# Designing a nanobody against an adhesin head GIN domain protein

The target is the auto-transporter adhesin head GIN domain-containing protein from a Verrucomicrobiota bacterium.

Target sequence: MSLAGCNSQSGSIIEESLERVYPIEANADITVQNEDGAVLVYGSNTNELQIHATKKAYSSRRLKEIAIDVSVHATTVSIGTKFPPKRRWALTDHSGTVDYTIVLPATTNLQQLRLAAGEILVDGMRGLQQS

Starting nanobody, numbered sequentially along the chain: QVKLEESGGGLVQAGGSLRLSCAASERLFDRSSMAWFRQAPGAEREFVAVIEWGSRFTYYADSVKGRFTISRDNAKVTVYLQMNNLKREDTAVYFCAVNTGSKSSVREKDYDYWGQGTQVTVSS

Computed backbone of the complex, before any changes:
Amino acid sequence: MSLAGCNSQSGSIIEESLERVYPIEANADITVQNEDGAVLVYGSNTNELQIHATKKAYSSRRLKEIAIDVSVHATTVSIGTKFPPKRRWALTDHSGTVDYTIVLPATTNLQQLRLAAGEILVDGMRGLQQS
Amino acid sequence: QVKLEESGGGLVQAGGSLRLSCAASERLFDRSSMAWFRQAPGAEREFVAVIEWGSRFTYYADSVKGRFTISRDNAKVTVYLQMNNLKREDTAVYFCAVNTGSKSSVREKDYDYWGQGTQVTVSS
Repeated sequence: MSLAGCNSQSGSIIEESLERVYPIEANADITVQNEDGAVLVYGSNTNELQIHATKKAYSSRRLKEIAIDVSVHATTVSIGTKFPPKRRWALTDHSGTVDYTIVLPATTNLQQLRLAAGEILVDGMRGLQQS
Repeated sequence: QVKLEESGGGLVQAGGSLRLSCAASERLFDRSSMAWFRQAPGAEREFVAVIEWGSRFTYYADSVKGRFTISRDNAKVTVYLQMNNLKREDTAVYFCAVNTGSKSSVREKDYDYWGQGTQVTVSS
């Protein structure tokens, strides 16, 4: 009889979130870049940009390594995600996703939406999309 | 409970400058944000500027862009508002506010703790 030690207790997903709420111009240009995770974009009849981003990983160290950069200027919004370089010499934690939920005035221009892996949904935006 | 104490208000002539300070009673985590709001007589309180405690992110109301600068000193747990080229419409009670829960916003309802305010009066 062999007993393999199994630590298959529920893997603890650790989350850290942020929220941003700002008015933006009706014709503002929006750029979103993500790596792994989701980007959900919803149009609204308000003049507000709402960004909710949730980082998920198996460790606090990994969460701190994932950067979210948000830049809001007069008529330009840039949302970006950066993961650290992969380490090939060890079985290190390469886990991590960033899930974005972004609410934009329906009139704004989604100039770029890029995602390396995961789900993209754009709903309620009209006529001014370029992707 | 975070207590906030504003200082630096006063009377200034149009075109002049003032620097407001807001000191927090306890250390703030990097996820926090601090903001300035203002309330003119007979008006609703309105957003002025916000700064994130753990990043370089700042955001300004259109009415103050280019004239006001928000900054922070993490060691002193203090946020500042440098107000230049002051106009009569800048006359208001200025309030400092903090969100301790990872939210940065122009909406006053998103802030957890508030100072008592400091009066800024701009004369002709």

Every structure and binding verdict here comes from computation, not from experiment.

## CDR3 and CDR2

Problem: What does R107L, in the nanobody's CDR3, do to the starting design, our first baseline?

Solution: The mutant is far inferior by the score. Arg107 lies against target Val21, whereas the leucine version has no reliable pose. Leucine could also pack on valine, so arginine's charge or reach may matter. The baseline stays.

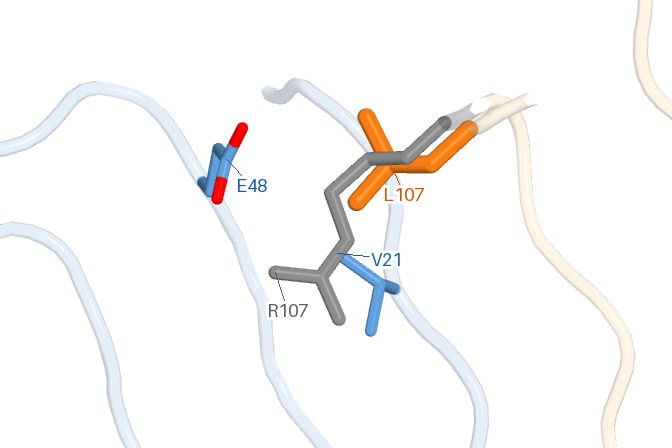
R107L near target Val21 and Glu48, with the old side chain gray, the new one orange and target residues blue. Here and below, any dashes link polar atoms that lie close in one sampled model; the text follows the consensus of the predictions, so the two can differ.

Problem: How does E52D/S105R, spanning CDR2 and CDR3, compare?

Solution: It is expected to be a much weaker binder and is dropped. In the baseline, Glu52 forms a salt bridge with target Arg20, and Ser105 rests on target Val21. The mutant cannot be placed with confidence. Aspartate may be too short or arginine too bulky, but their effects cannot be separated.

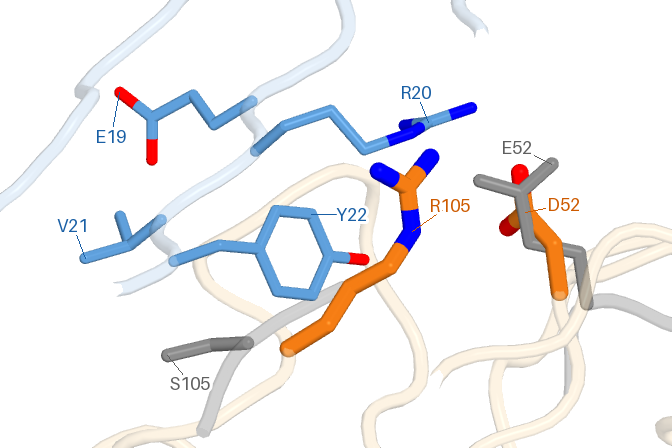
E52D/S105R laid onto the earlier pose, beside target Glu19, Arg20, Val21 and Tyr22.

Problem: What about F57Y in CDR2 together with S105D?

Solution: The pair is predicted to be very harmful. Phe57 packs against target Tyr22 and Ser105 against target Val21, but adding a hydroxyl to one and a charge to the other leaves the pose uncertain. Either could be responsible, and neither is kept.

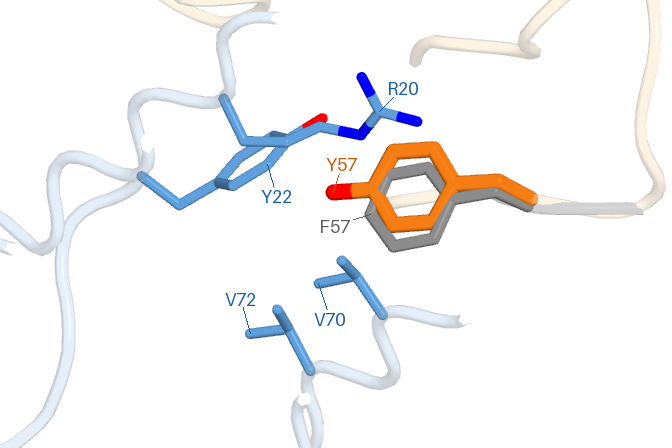
F57Y laid onto the earlier pose, among target Arg20, Tyr22, Val70 and Val72.

Problem: Does V106M in CDR3 change the prediction?

Solution: Yes, the mutant is inferior by the score. Val106 makes a backbone-to-backbone hydrogen bond with target Val21 and packs against target Tyr22 and Pro23. Methionine yields no dependable pose, perhaps because its flexible chain fits this surface less well. Valine stays.

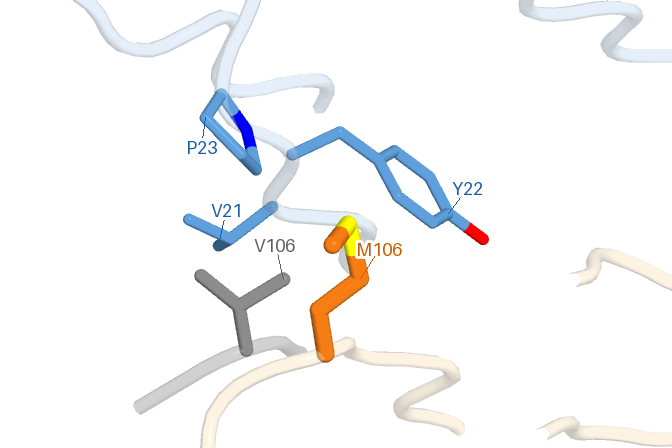
V106M beside target Val21, Tyr22 and Pro23.

Problem: How does K103Y, in the same loop, fare?

Solution: A much weaker binder is expected, so the baseline holds. Lys103 both packs against target Glu19 and forms a salt bridge with it. Tyrosine has no positive charge to offer the glutamate, which may explain why no clear pose emerges.

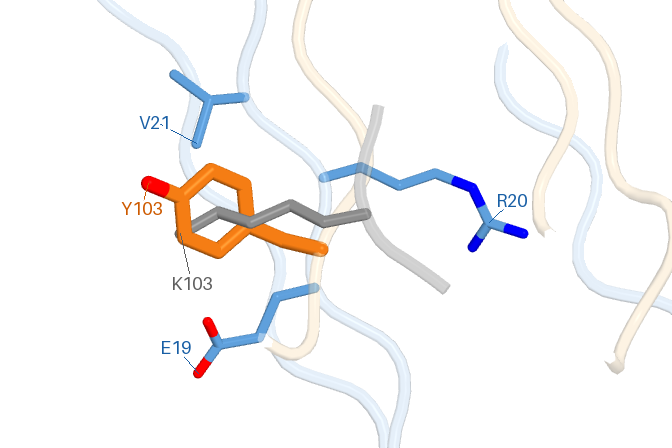
K103Y beside target Glu19, Arg20 and Val21.

## Around the target's Glu19–Tyr22 strand

Problem: What follows from V50F in CDR2?

Solution: This mutant is far superior by the score and becomes the baseline. Val50 only grazes target Tyr22, while Phe50 packs against it, plausibly filling spare room. Elsewhere, Asp30 gains a salt bridge with target Lys64, and Glu52 gains packing on target Arg20. Tyr59 loses its contact with target Val72, and Ser104 its hydrogen bond to target Tyr22, so the benefit may involve a wider resettling.

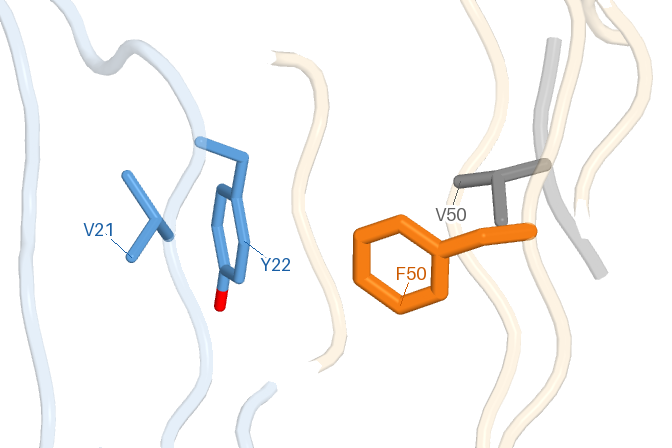
V50F beside target Val21 and Tyr22.

Problem: With Phe50 in place, what does V106P do?

Solution: It is predicted to be very harmful and is discarded. Val106 pairs its backbone with target Val21 and touches target Tyr22 and Pro23; the proline mutant has no trustworthy pose. Proline lacks an amide hydrogen and restricts the backbone, so it probably disrupts that pairing.

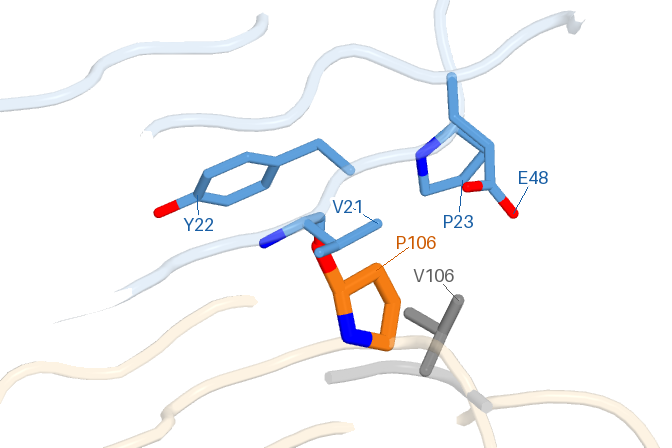
V106P among target Val21, Tyr22, Pro23 and Glu48.

Problem: How does D30W/S104M, in CDR1 and CDR3, compare?

Solution: By the score it is far inferior, and the baseline remains. Asp30's salt bridge with target Lys64 disappears, and Trp30 finds no lasting contact. Ser104 pairs its backbone with target Glu19 and Val21, but the mutant docks differently: Met104 packs on target His52 and Thr101, with a backbone hydrogen bond to the latter. Either mutation could drive this shift.

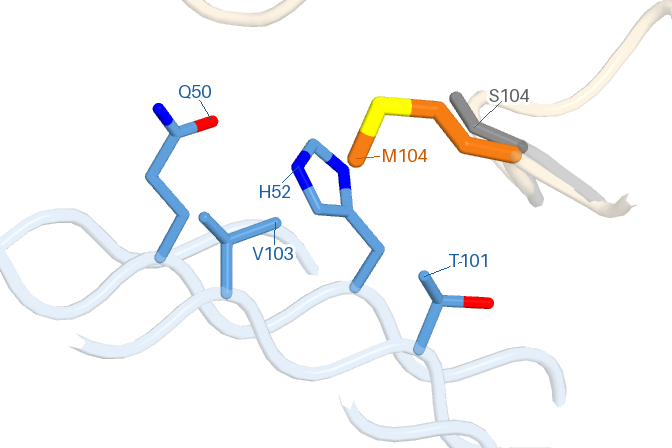
S104M with the old binder laid onto the new pose, near target Gln50, His52, Thr101 and Val103.

Problem: What happens with S105L alone?

Solution: Expect a much weaker binder. Ser105 sits against target Val21, yet leucine, seemingly a natural partner for valine, leaves the pose unresolved. Along with the arginine and aspartate mutants, this suggests that the position needs a small side chain. Serine stays.

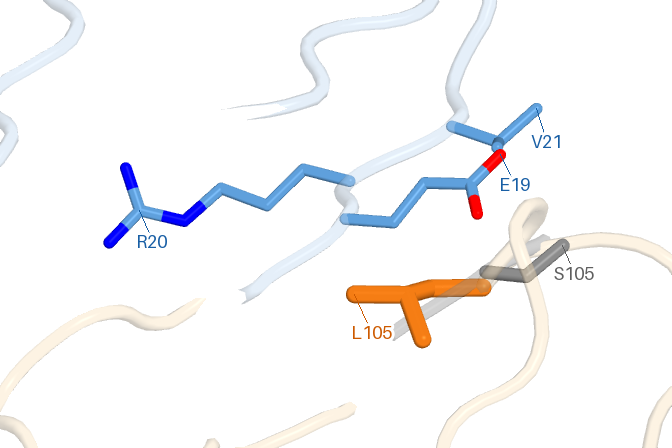
S105L laid onto the earlier pose, beside target Glu19, Arg20 and Val21.

Problem: And K103N, in CDR3?

Solution: The mutation is predicted to be very harmful and is not kept. Asn103 still packs against target Glu19 but cannot form lysine's salt bridge. Since neutral tyrosine also fares badly here, the positive charge seems to be what counts.

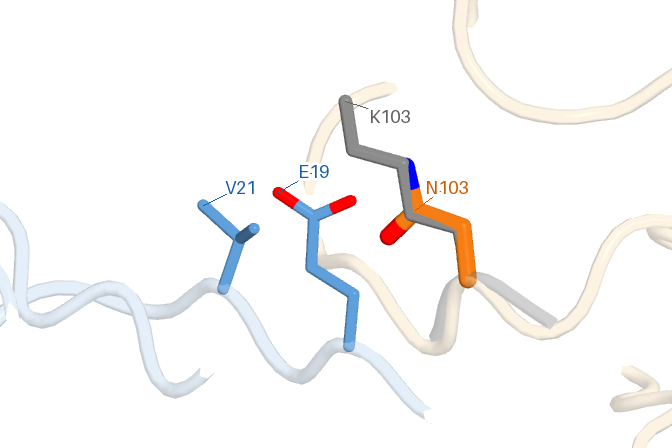
K103N beside target Glu19 and Val21.

## CDR2 aromatics and CDR1

Problem: What is the effect of Y59V in CDR2?

Solution: The mutant is inferior by the score, so Tyr59 stays. Tyrosine packs on target Tyr22 and Pro23 and hydrogen bonds to the Pro23 backbone. Valine retains only the Tyr22 contact, probably for lack of reach and a hydroxyl. Glu52 also loses its packing on target Arg20.

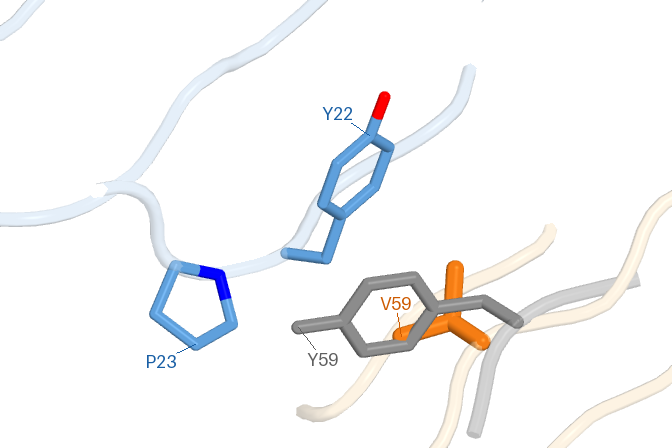
Y59V beside target Tyr22 and Pro23.

Problem: Does R31S in CDR1 matter?

Solution: It is predicted to be harmless, with no real gain, and the baseline is unchanged. Arginine and serine both merely brush target Ser17, so this position probably contributes little. Glu52 loses its packing on target Arg20 at no evident cost.

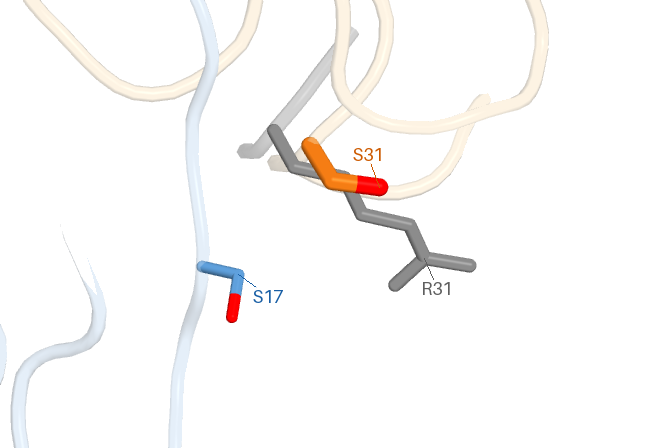
R31S near target Ser17.

Problem: How does F57Y fare by itself on the Phe50 baseline?

Solution: It is expected to be a stronger binder and is carried forward. Phe57 packs on target Arg20, Tyr22 and Val70. Tyr57 keeps the first two contacts and adds hydrogen bonds to target Tyr22 and the Val70 backbone, which seem to outweigh the loss of Asp30's salt bridge with target Lys64. This points to S105D as the trouble in the earlier pair, although the baseline has since changed.

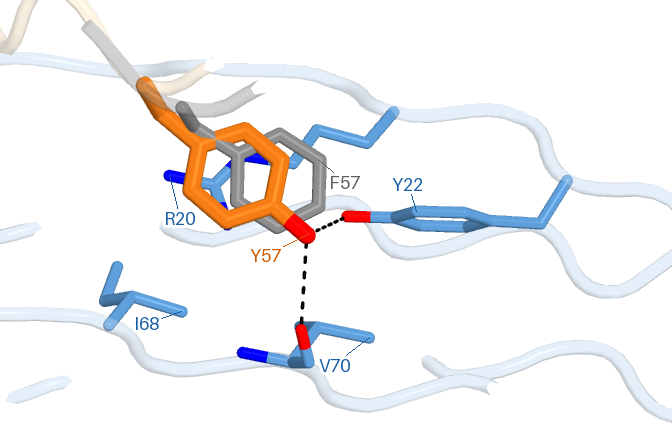
F57Y among target Arg20, Tyr22, Ile68 and Val70.

Problem: What does the neighboring Y59K do?

Solution: The score rates it far inferior, and it is set aside. Tyr59 lies on target Tyr22 and Pro23, whereas the lysine mutant has no convincing pose. Taken with the valine result, this suggests that the patch favors a broad aromatic ring.

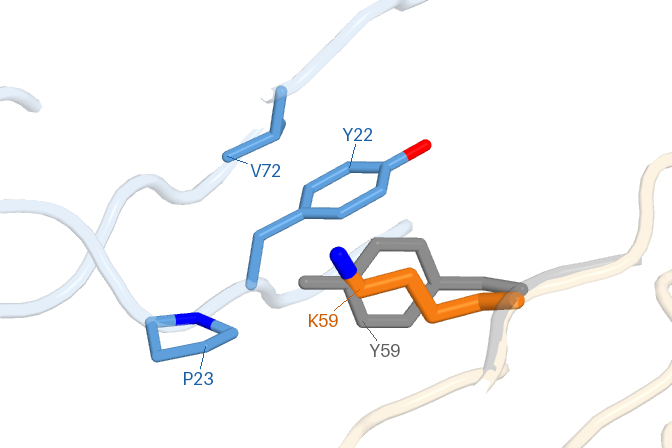
Y59K laid onto the earlier pose, beside target Tyr22, Pro23 and Val72.

Problem: What comes of R31N/V106Y, in CDR1 and CDR3?

Solution: The pair is predicted to be helpful and gives the new baseline. Neither Arg31 nor Asn31 holds a steady target contact. Tyr106 preserves valine's backbone bond to target Val21 and its packing on Tyr22 and Pro23, while adding packing on target Val21 and Glu48 and a hydrogen bond to Glu48. That makes V106Y the likelier contributor, though it is not tested alone.

Elsewhere, Asp30, Tyr57 and Tyr59 regain contacts with target Lys64, Val70 and Val72, respectively. Phe50 stops packing on target Tyr22, and Arg107 on target Glu48.

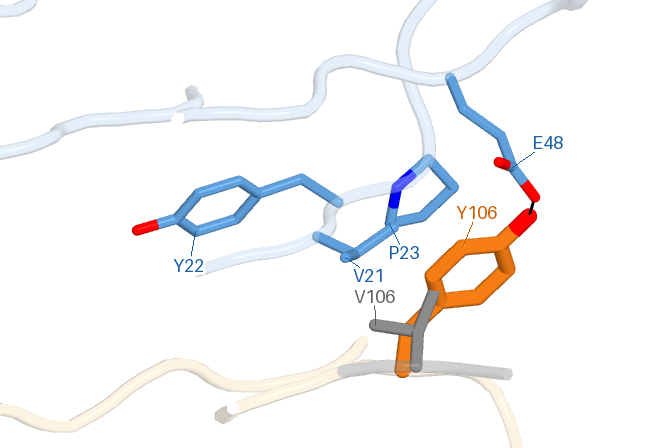
V106Y among target Val21, Tyr22, Pro23 and Glu48.

## Along the CDR3 backbone

Problem: How does S102G compare?

Solution: The score is essentially level, and serine is retained. Gly102 makes the same backbone-to-backbone hydrogen bond with target Glu19, and Lys103 picks up packing on target Val21. This position appears to work through its main chain.

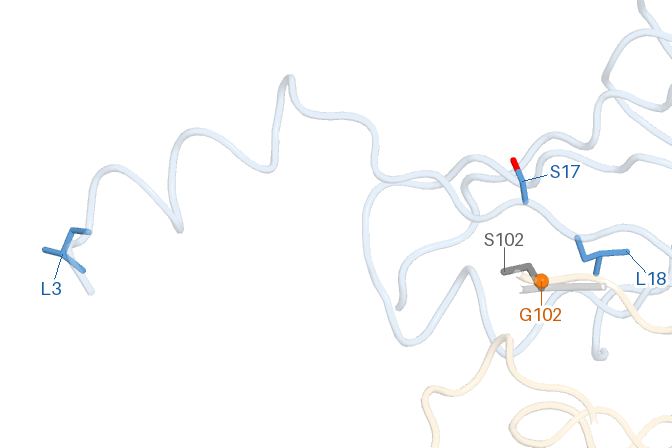
S102G near target Leu3, Ser17 and Leu18.

Problem: What about Y106F?

Solution: It is predicted to be harmless but no improvement, so Tyr106 stays. Phenylalanine gives up the hydrogen bond to target Glu48 while keeping the backbone bond and all the packing on target Val21, Tyr22, Pro23 and Glu48. The ring therefore seems to matter more than the hydroxyl.

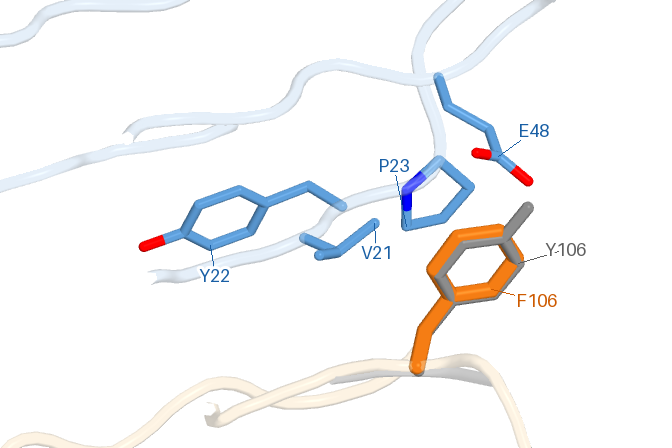
Y106F among target Val21, Tyr22, Pro23 and Glu48.

Problem: How does N31D/S105D fare?

Solution: The mutant is expected to be a much weaker binder and is not adopted. Asn31 has no stable target contact and Ser105 rests on target Val21; with both as aspartate, no pose is credible. S105D is the likelier cause, since every mutant altering that serine fares badly, but N31D is not cleared.

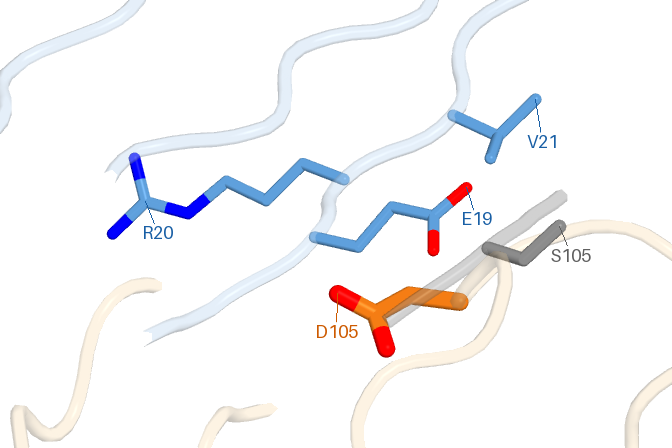
S105D laid onto the earlier pose, beside target Glu19, Arg20 and Val21.

## What the target wants

The best design carries R31N/V50F/F57Y/V106Y. It is far superior to the start by the score, and its interface is predicted with confidence.

Final sequence: QVKLEESGGGLVQAGGSLRLSCAASERLFDNSSMAWFRQAPGAEREFVAFIEWGSRYTYYADSVKGRFTISRDNAKVTVYLQMNNLKREDTAVYFCAVNTGSKSSYREKDYDYWGQGTQVTVSS

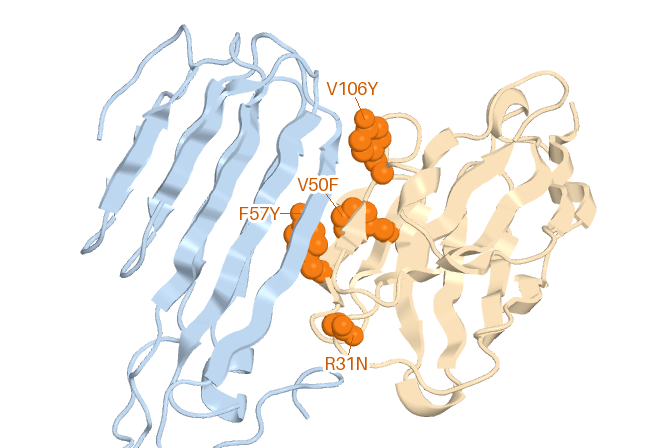
The final complex, with the target pale blue, the binder pale orange and side chains that differ from the start as orange spheres.

The predictions favor a CDR3 whose backbone pairs with the target strand at Glu19 and Val21, through binder positions 102, 104 and 106. Along this loop they favor lysine at 103 for target Glu19, a small serine at 105, and tyrosine or phenylalanine at 106 over target Val21 to Pro23. Arg107 packs on target Val21 and, in the final model, forms a salt bridge with target Glu48.

In CDR2, they favor aromatics around target Tyr22: phenylalanine at 50, although its direct packing does not persist, and tyrosines at 57 and 59. The final model also has salt bridges from Glu52 to target Arg20 and from Asp30 to target Lys64, plus a hydrogen bond from framework Lys65 to the backbone of target Val72. None of these three is tested alone.

Binder positions 31 and 102 appear to allow some change. The predictions argue against removing the positive charge at 103 or 107, enlarging 105, placing proline or methionine at 106, or giving up the ring at 59.